# Substitutions in an antibody Fv against a Kitasatospora DUF6879 protein

The target is a DUF6879 domain-containing protein from Kitasatospora: MPLRAPDFATLLRGARRTAAHLELRDSYNYTCDAPTVPLIRETVDRGVVLRRARIVAEPLADAMLSAYCAAGESVRWLPRSQASGIALPGKDFWLIDNRLVLFHWYTDNGAWAGHHFTGDPGAVKLCSAAFEAVWTRSLPHRSLLARPS

The starting Fv, with heavy (HC) and light (LC) chains each numbered sequentially: VH: QVQLVQSGAEVKKPGSSVKVSCKASGGTFSNGEISWVRQAPGQGLEWMGGIDTQPDVTNYAQKFQGRVTITADESTSTAYMELSSLRSEDTAVYYCARSEYLDYDEETQRLIRSPIWGQGTTVTVSS VL: QSALTQPASVSASPGQSITISCTGTSSDVGKLYNLSWYQQHPGKAPKLLIFDASERPSGVSHRFSGSKSGNTASLTISGLQAEDEADYYCSSENSKKIVVFGTGTKVTVL

Computed backbone of the complex, before any changes:
Amino acid sequence: MPLRAPDFATLLRGARRTAAHLELRDSYNYTCDAPTVPLIRETVDRGVVLRRARIVAEPLADAMLSAYCAAGESVRWLPRSQASGIALPGKDFWLIDNRLVLFHWYTDNGAWAGHHFTGDPGAVKLCSAAFEAVWTRSLPHRSLLARPS
Amino acid sequence: QVQLVQSGAEVKKPGSSVKVSCKASGGTFSNGEISWVRQAPGQGLEWMGGIDTQPDVTNYAQKFQGRVTITADESTSTAYMELSSLRSEDTAVYYCARSEYLDYDEETQRLIRSPIWGQGTTVTVSS
Amino acid sequence: QSALTQPASVSASPGQSITISCTGTSSDVGKLYNLSWYQQHPGKAPKLLIFDASERPSGVSHRFSGSKSGNTASLTISGLQAEDEADYYCSSENSKKIVVFGTGTKVTVL
Repeated sequence: MPLRAPDFATLLRGARRTAAHLELRDSYNYTCDAPTVPLIRETVDRGVVLRRARIVAEPLADAMLSAYCAAGESVRWLPRSQASGIALPGKDFWLIDNRLVLFHWYTDNGAWAGHHFTGDPGAVKLCSAAFEAVWTRSLPHRSLLARPS
Repeated sequence: QVQLVQSGAEVKKPGSSVKVSCKASGGTFSNGEISWVRQAPGQGLEWMGGIDTQPDVTNYAQKFQGRVTITADESTSTAYMELSSLRSEDTAVYYCARSEYLDYDEETQRLIRSPIWGQGTTVTVSS
Repeated sequence: QSALTQPASVSASPGQSITISCTGTSSDVGKLYNLSWYQQHPGKAPKLLIFDASERPSGVSHRFSGSKSGNTASLTISGLQAEDEADYYCSSENSKKIVVFGTGTKVTVL
């Protein structure tokens, strides 16, 4: 099992219409384990709808989420207390074009611990339903920026 | 193996319409976009438009906007391209093609795409 | 109209290498998004050789390679063989999901 993040350039350049990212942790290390901001901008400029939802314990400023949002990604957040009624797959995931899922997970310290690609229709359906349930309940990232804590 | 089988050759008069079919056998086209590409004799490839049924989206090249209609019938796994107001310069071979979205091949551990093309349909427009 | 420009023809002897260029002439097409290369033999449907500028599908010979820099993509055919004699097209998809094909290049094996 690989312990390194996949090549996000290959993944996102392969997206044709949509990419959705569900995040389950309060914070992330962006050094090696995330798409670059230019890659996000390139993907949005190519006409792909990029959405990111993060389930967090409490709203916190995150400079990288702000940069992704400025690059054209739609970023939302949902308080973890409001997610208890949603069936979630238990891992962070990317869902590409509603057809390819990249599940990924981390050590307790936030290091990349593994990932798994699948096109299985059952996994796709689960992730799509989970993401949309979170998305419809979540608040835009700009609401975090407008509310000092 | 999925194959795309197109309807047979047609001879048409100027001003009429033609409707070419593209049937997926051995699978469905819900796994990808069905595009229509034509090629006039001695000329290059020209994209006309495409349809994706999940999500339900259709795009057309500007040149054909208003003259081309692309549809699909999922129950028969068949896509259609209809071109109206035919002119002699519409004489061409018309191809359908299915582009697969990005997928993962467990055996090679690689992200892949494998588009499939139909055999082509000759449409002749003669006065 | 947006266009992808290719040389009309290229020829070389068996065993040599050739390079075919594909240049986007507008600001939208010049980004070469989803850049692909196709081979077409007479009377046959096109066959995908390269996708995403440099990726080779399974079953395509390693003699075919692709690259992209700025507004220009290149297809290189090394170790030219008689069966490589065909027409070659690049294609790109703009931000509105409109596909544009290149003008085409006839490769002749001498």

Every structure and binding change described here is a computational prediction, not a measurement.

## Round 1: HC Y101→T

HC Y101, in CDR-H3, lies against target R16, D97 and R99 and hydrogen-bonds to R17. Introduced into the starting design, Y101→T produces no net change in predicted binding, so the start remains the running best. Threonine keeps only the contact with target R99, which suggests that the ring is dispensable despite its reach.

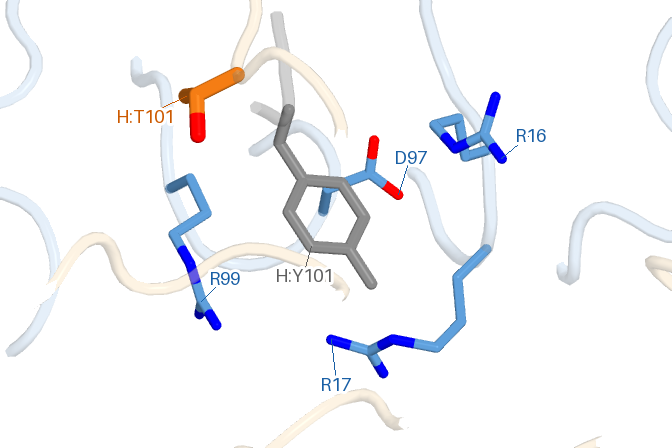
HC Y101→T, with the old side chain in gray, the new one in orange, and target R16, R17, D97 and R99 in blue. Here and below, any dashes link polar atoms that lie close in one sampled model; only those that persist from model to model count as bonds in the text.

## Round 2: LC Y33→D

LC Y33, in CDR-L1, rests on the target's helical residues D45 and R46. The Y33→D variant's predicted affinity sinks below the running best. The aspartate cannot be placed reliably, but losing the ring and bringing a negative charge near target D45 could both be costly.

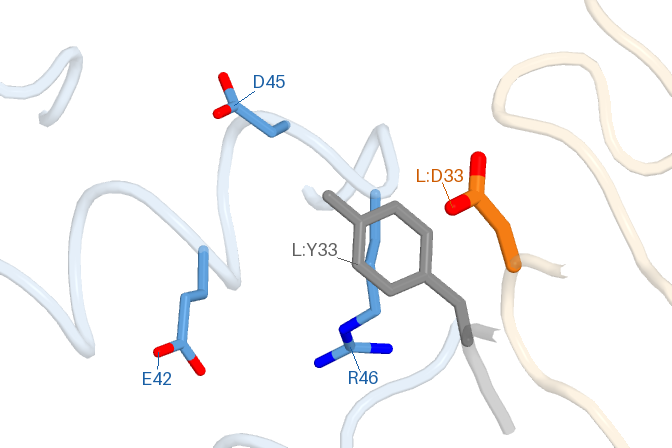
LC Y33→D, with target E42, D45 and R46.

## Round 3: HC L111→M

HC L111, in CDR-H3, sits on a largely nonpolar patch formed by target T10, L11 and F117. L111→M is predicted to make no difference to binding and is not kept. Methionine touches the same residues, so one flexible hydrophobic side chain appears able to stand in for another.

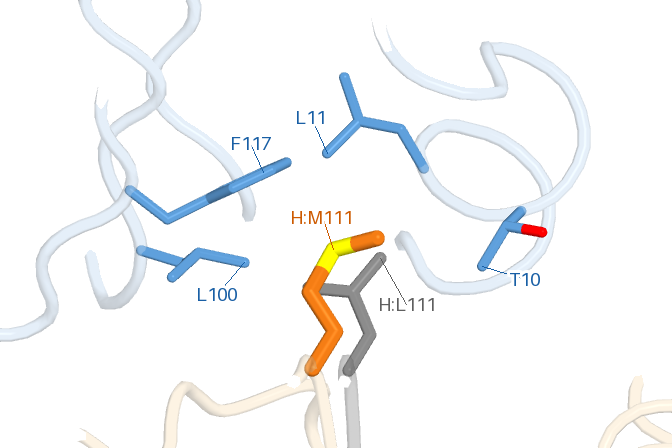
HC L111→M, with target T10, L11, L100 and F117.

## Round 4: LC N34→D

LC N34, in CDR-L1, only grazes target R13 and R46. Introduced into the running best, N34→D leaves computed binding about where it was, and the asparagine stays. The aspartate merely brushes target R16 and is probably too short to exploit the surrounding arginines.

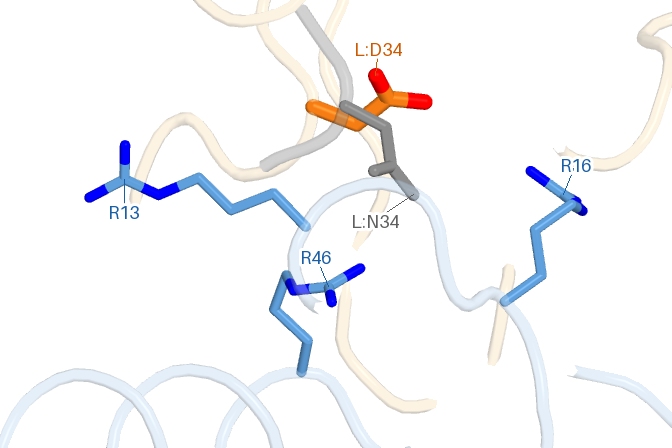
LC N34→D, with target R13, R16 and R46.

## Round 5: LC N34→Y

The same LC asparagine, at the fringe of target R13 and R46, now becomes tyrosine. The variant's predicted affinity rises, making it the new running best.

The ring lies against target A15, R16 and R46, and the residue hydrogen-bonds to R46 and the A15 backbone. Nearby, LC E93 gains a salt bridge to target R17, while LC Y33 loses contact with target D45. Tyrosine likely spans a gap that asparagine and aspartate leave open, offering the arginines a flat face.

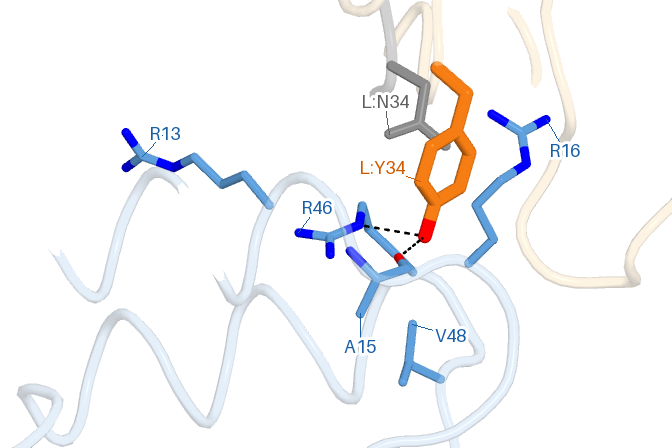
LC N34→Y, with target R13, A15, R16, R46 and V48.

## Round 6: HC R113→L

HC R113, in CDR-H3, holds its positive charge close to that of target R16. R113→L is predicted to impair binding severely and is dropped. With no dependable pose for leucine, the cause is uncertain. In the starting design this arginine hydrogen-bonds to the target G14 backbone, so its polar reach may outweigh any repulsion.

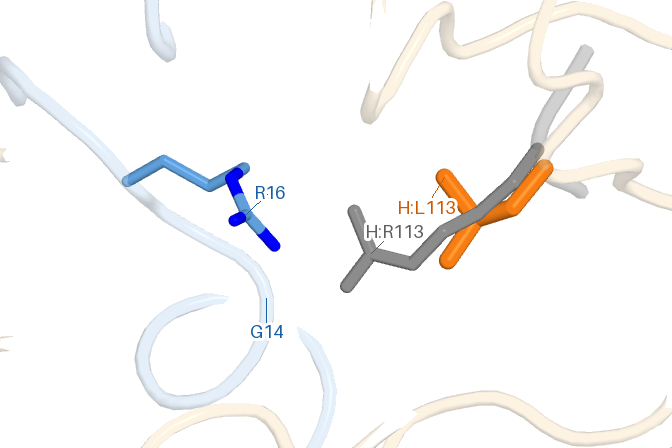
HC R113→L, with the variant laid onto the earlier design's pose beside target G14 and R16.

## Round 7: HC L102→I

HC L102, in CDR-H3, nestles against target L11, G14 and L100. Placed in the running best, L102→I produces a loss in predicted binding.

Isoleucine gains a backbone hydrogen bond to target R99 but no longer reaches L11. HC Y104 picks up contacts, while HC Y101 comes away from target R16 and D97. Moving the branch closer to the backbone probably spoils the fit and disturbs the loop.

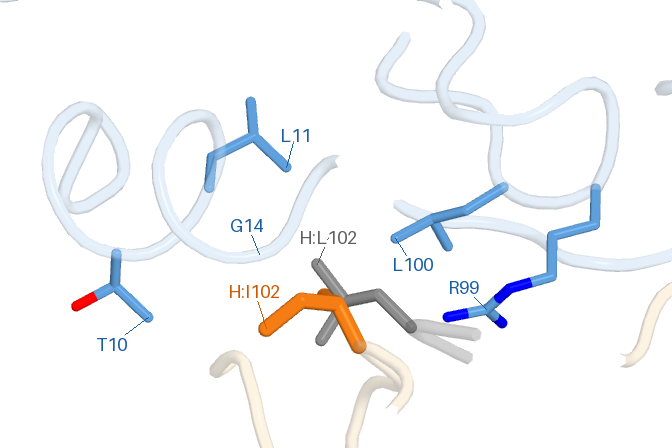
HC L102→I, with target T10, L11, G14, R99 and L100.

## Round 8: HC L111→W and LC K97→D

HC L111 touches target T10 and F117. LC K97, in CDR-L3, hydrogen-bonds to the backbone of target R16 and G47 and lies along the like-charged R17. The double variant's modelled affinity falls far below the running best.

Neither new residue has a trustworthy position. Tryptophan may be too bulky, and aspartate cannot donate lysine's hydrogen bonds, but their effects cannot be separated.

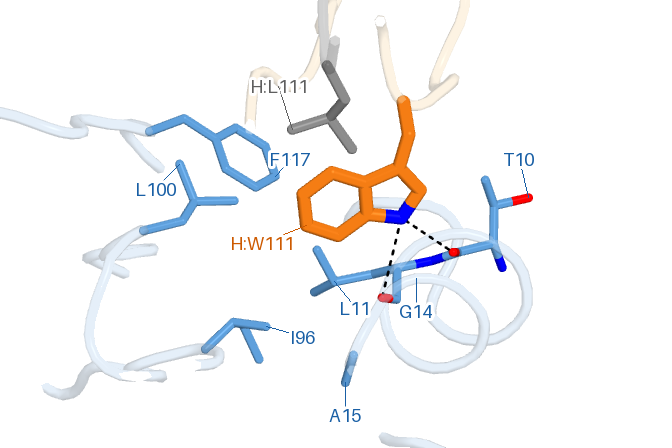
HC L111→W, with target T10, L11, L100 and F117 among the residues shown.

## Round 9: HC Y104→S

HC Y104, in CDR-H3, leans on F117 in a target strand. Y104→S is expected to weaken binding greatly, so tyrosine stays. Serine still touches target F117, and HC Q109 even gains a hydrogen bond to target H116. The contacts do not explain the loss, though serine presumably buries much less surface.

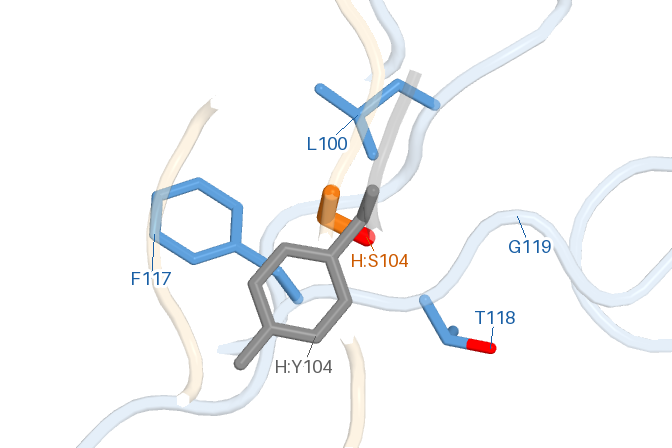
HC Y104→S, with target L100, F117, T118 and G119.

## Round 10: HC G32→Y and HC V57→T

HC G32, in CDR-H1, skims target R99, while HC V57, in CDR-H2, has no lasting target contact in the running best. Together, G32→Y and V57→T produce a gain in predicted binding, and both are carried forward.

The tyrosine still only skims target R99, and the threonine finds no consistent partner. The contacts leave the gain unexplained, and neither substitution can be credited alone.

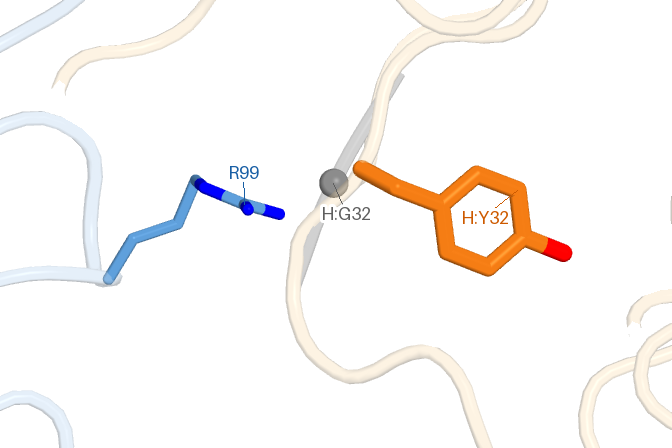
HC G32→Y, with target R99.

## Round 11: HC D103→S

HC D103, in CDR-H3, forms a salt bridge with target R99. The D103→S variant's computed affinity stays level with the running best, which is retained. Serine gives up the bridge and just reaches target L100. A new backbone hydrogen bond from HC E100 to target R16 may compensate, or the bridge may contribute little.

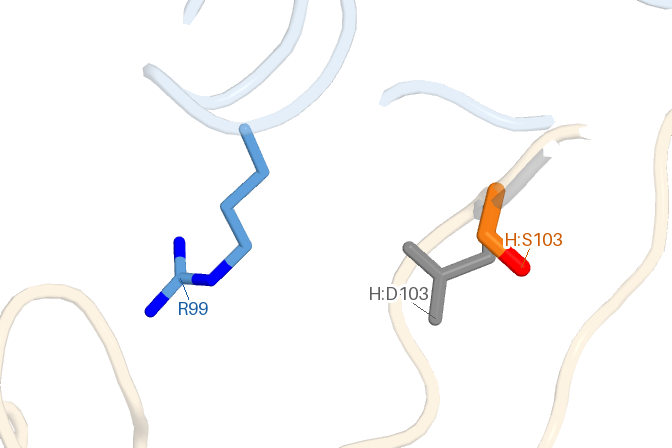
HC D103→S, with target R99.

## Round 12: HC L102→Y and LC Y34→H

HC L102 contacts target L11, G14 and L100, and LC Y34 engages target A15, R16 and R46. Combining L102→Y with Y34→H is predicted to impair binding, and neither is kept.

The new HC tyrosine hydrogen-bonds to target D97 and the G14 backbone but loses L11. The LC histidine preserves its predecessor's hydrogen bonds. Losing target L11 echoes the isoleucine variant and may matter, although this round isolates neither substitution.

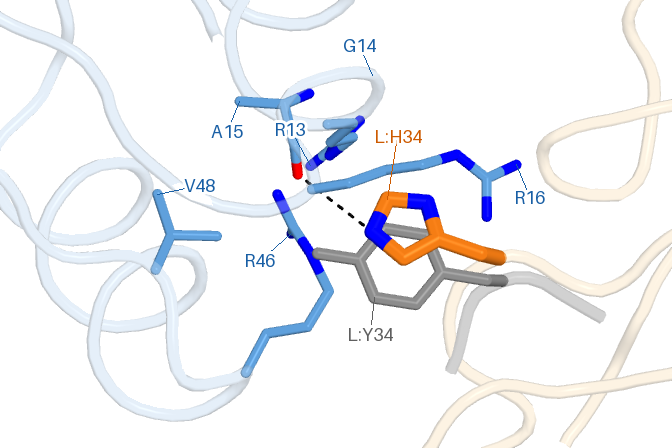
LC Y34→H, with target R13, G14, A15, R16, R46 and V48.

## Round 13: HC P55→Y

HC P55, in CDR-H2, makes no persistent contact with the target at this stage. Introduced into the running best, P55→Y produces a gain in modelled binding and is carried forward.

Tyrosine lies across target R17, T18 and D97, hydrogen-bonding to T18 and the D97 backbone. HC Y32 and Q54 gain hydrogen bonds, and HC E33 pairs with target R16, though LC E93 loses its bridge to target R17. The likely benefit is reaching surface that proline leaves uncovered.

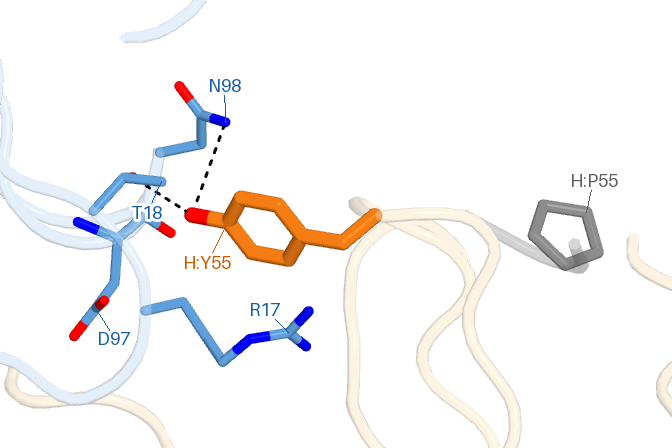
HC P55→Y, with the old binder laid onto the new pose beside target R17, T18, D97 and N98.

## Round 14: HC Y101→P

HC Y101 now rests against target R16, R17, D97 and R99. The Y101→P variant's predicted affinity sinks far below the running best.

Proline touches only target R99, and HC D103 loses its salt bridge there. Threonine shed similar contacts without penalty, albeit in an earlier design, so the likelier cause is proline's constraint on the CDR-H3 backbone.

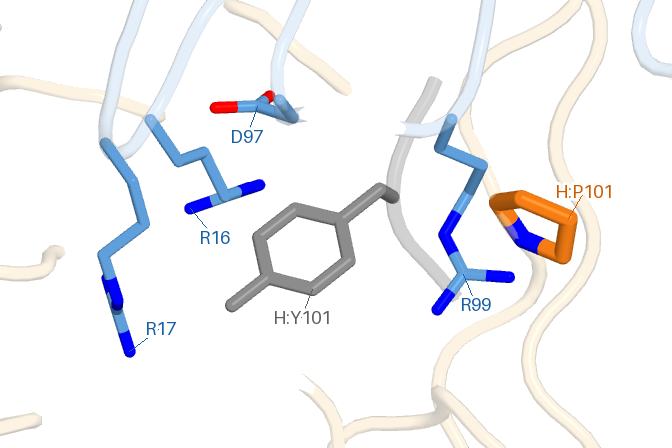
HC Y101→P, with target R16, R17, D97 and R99.

## Round 15: HC Y32→E and HC R113→M

HC Y32 touches and hydrogen-bonds to target R99, while HC R113 bonds to the target G14 backbone near R16. Y32→E with R113→M is predicted to impair binding heavily, and the pair is discarded.

Glutamate forms a salt bridge with target R99, but methionine loses the G14 bond. The pose shifts, breaking salt bridges to target R16 and R17. The earlier leucine result casts suspicion on losing HC R113, although the glutamate could also contribute.

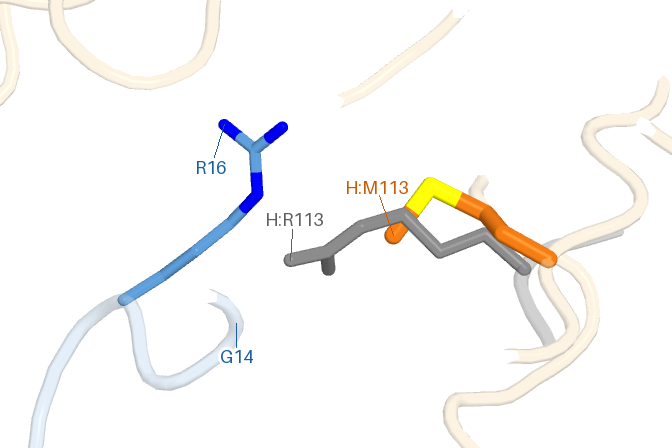
HC R113→M, with target G14 and R16.

## Round 16: HC D103→N and LC Y33→G

HC D103 pairs with target R99, and LC Y33 covers target R46. Added to the running best, D103→N and Y33→G produce a large loss in predicted binding.

Asparagine only brushes target L100, and glycine holds no contact. Since serine was tolerated at HC 103 and aspartate was costly at LC 33, the missing ring is the likelier cause, though neither substitution is tested alone.

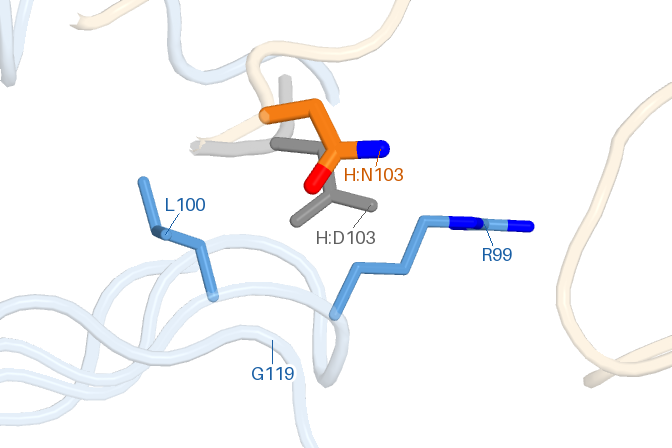
HC D103→N, with target R99, L100 and G119.

## Round 17: HC L111→Q

HC L111 currently sits against target L11 and F117. The L111→Q variant's expected affinity drops far below the running best. Glutamine's position is unresolved, but the similarly sized methionine was tolerated, which points to the cost of putting a polar amide on a hydrophobic patch.

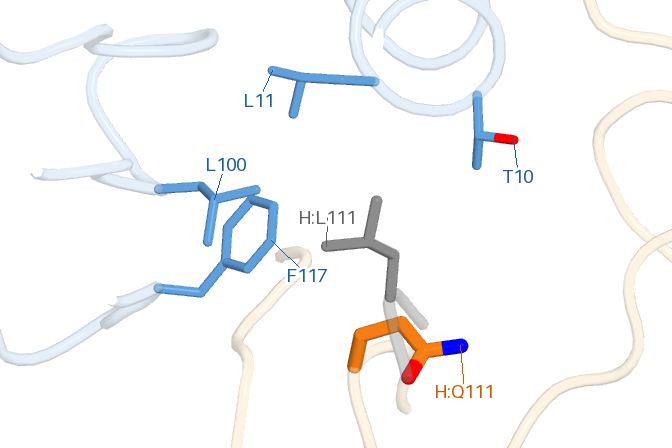
HC L111→Q, with the variant laid onto the earlier design's pose beside target T10, L11, L100 and F117.

## What this target wants from a binder

The best design comes from round 13 and carries LC N34→Y with HC G32→Y, P55→Y and V57→T. It is predicted to bind far better than the start, with moderate confidence in the modelled interface.

Its sequence: VH: QVQLVQSGAEVKKPGSSVKVSCKASGGTFSNYEISWVRQAPGQGLEWMGGIDTQYDTTNYAQKFQGRVTITADESTSTAYMELSSLRSEDTAVYYCARSEYLDYDEETQRLIRSPIWGQGTTVTVSS VL: QSALTQPASVSASPGQSITISCTGTSSDVGKLYYLSWYQQHPGKAPKLLIFDASERPSGVSHRFSGSKSGNTASLTISGLQAEDEADYYCSSENSKKIVVFGTGTKVTVL

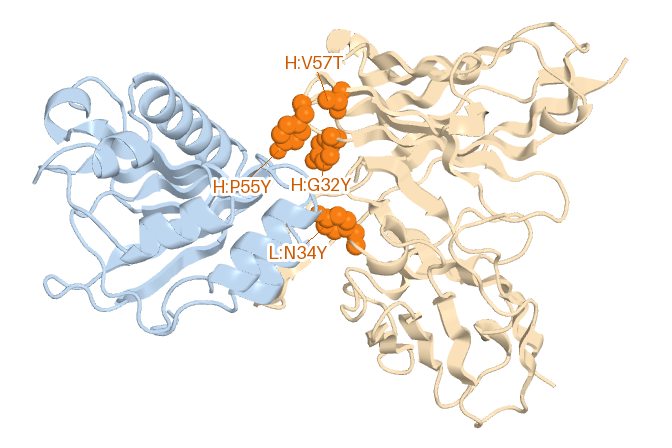
The final complex, with the target in pale blue, the binder in pale orange and the side chains that differ from the start as orange spheres.

Around target R16, R17, R46 and R99, the predictions favor tyrosines that combine broad contact with hydrogen bonding, especially at LC 34 and HC 55, along with a ring at LC 33. HC Y32 and T57 are supported only as a pair. HC E33, HC D52 and LC E93 supply salt bridges, but no variant with an added acid improves predicted binding.

On the hydrophobic patch of target L11, L100 and F117, the predictions favor leucine at HC 102, tyrosine at HC 104, and leucine or methionine at HC 111. They also favor keeping HC R113 beside the target G14 backbone, despite the like charge nearby. They argue against proline at HC 101, isoleucine at HC 102, a polar side chain at HC 111, and small replacements for the rings at HC 104 and LC 33.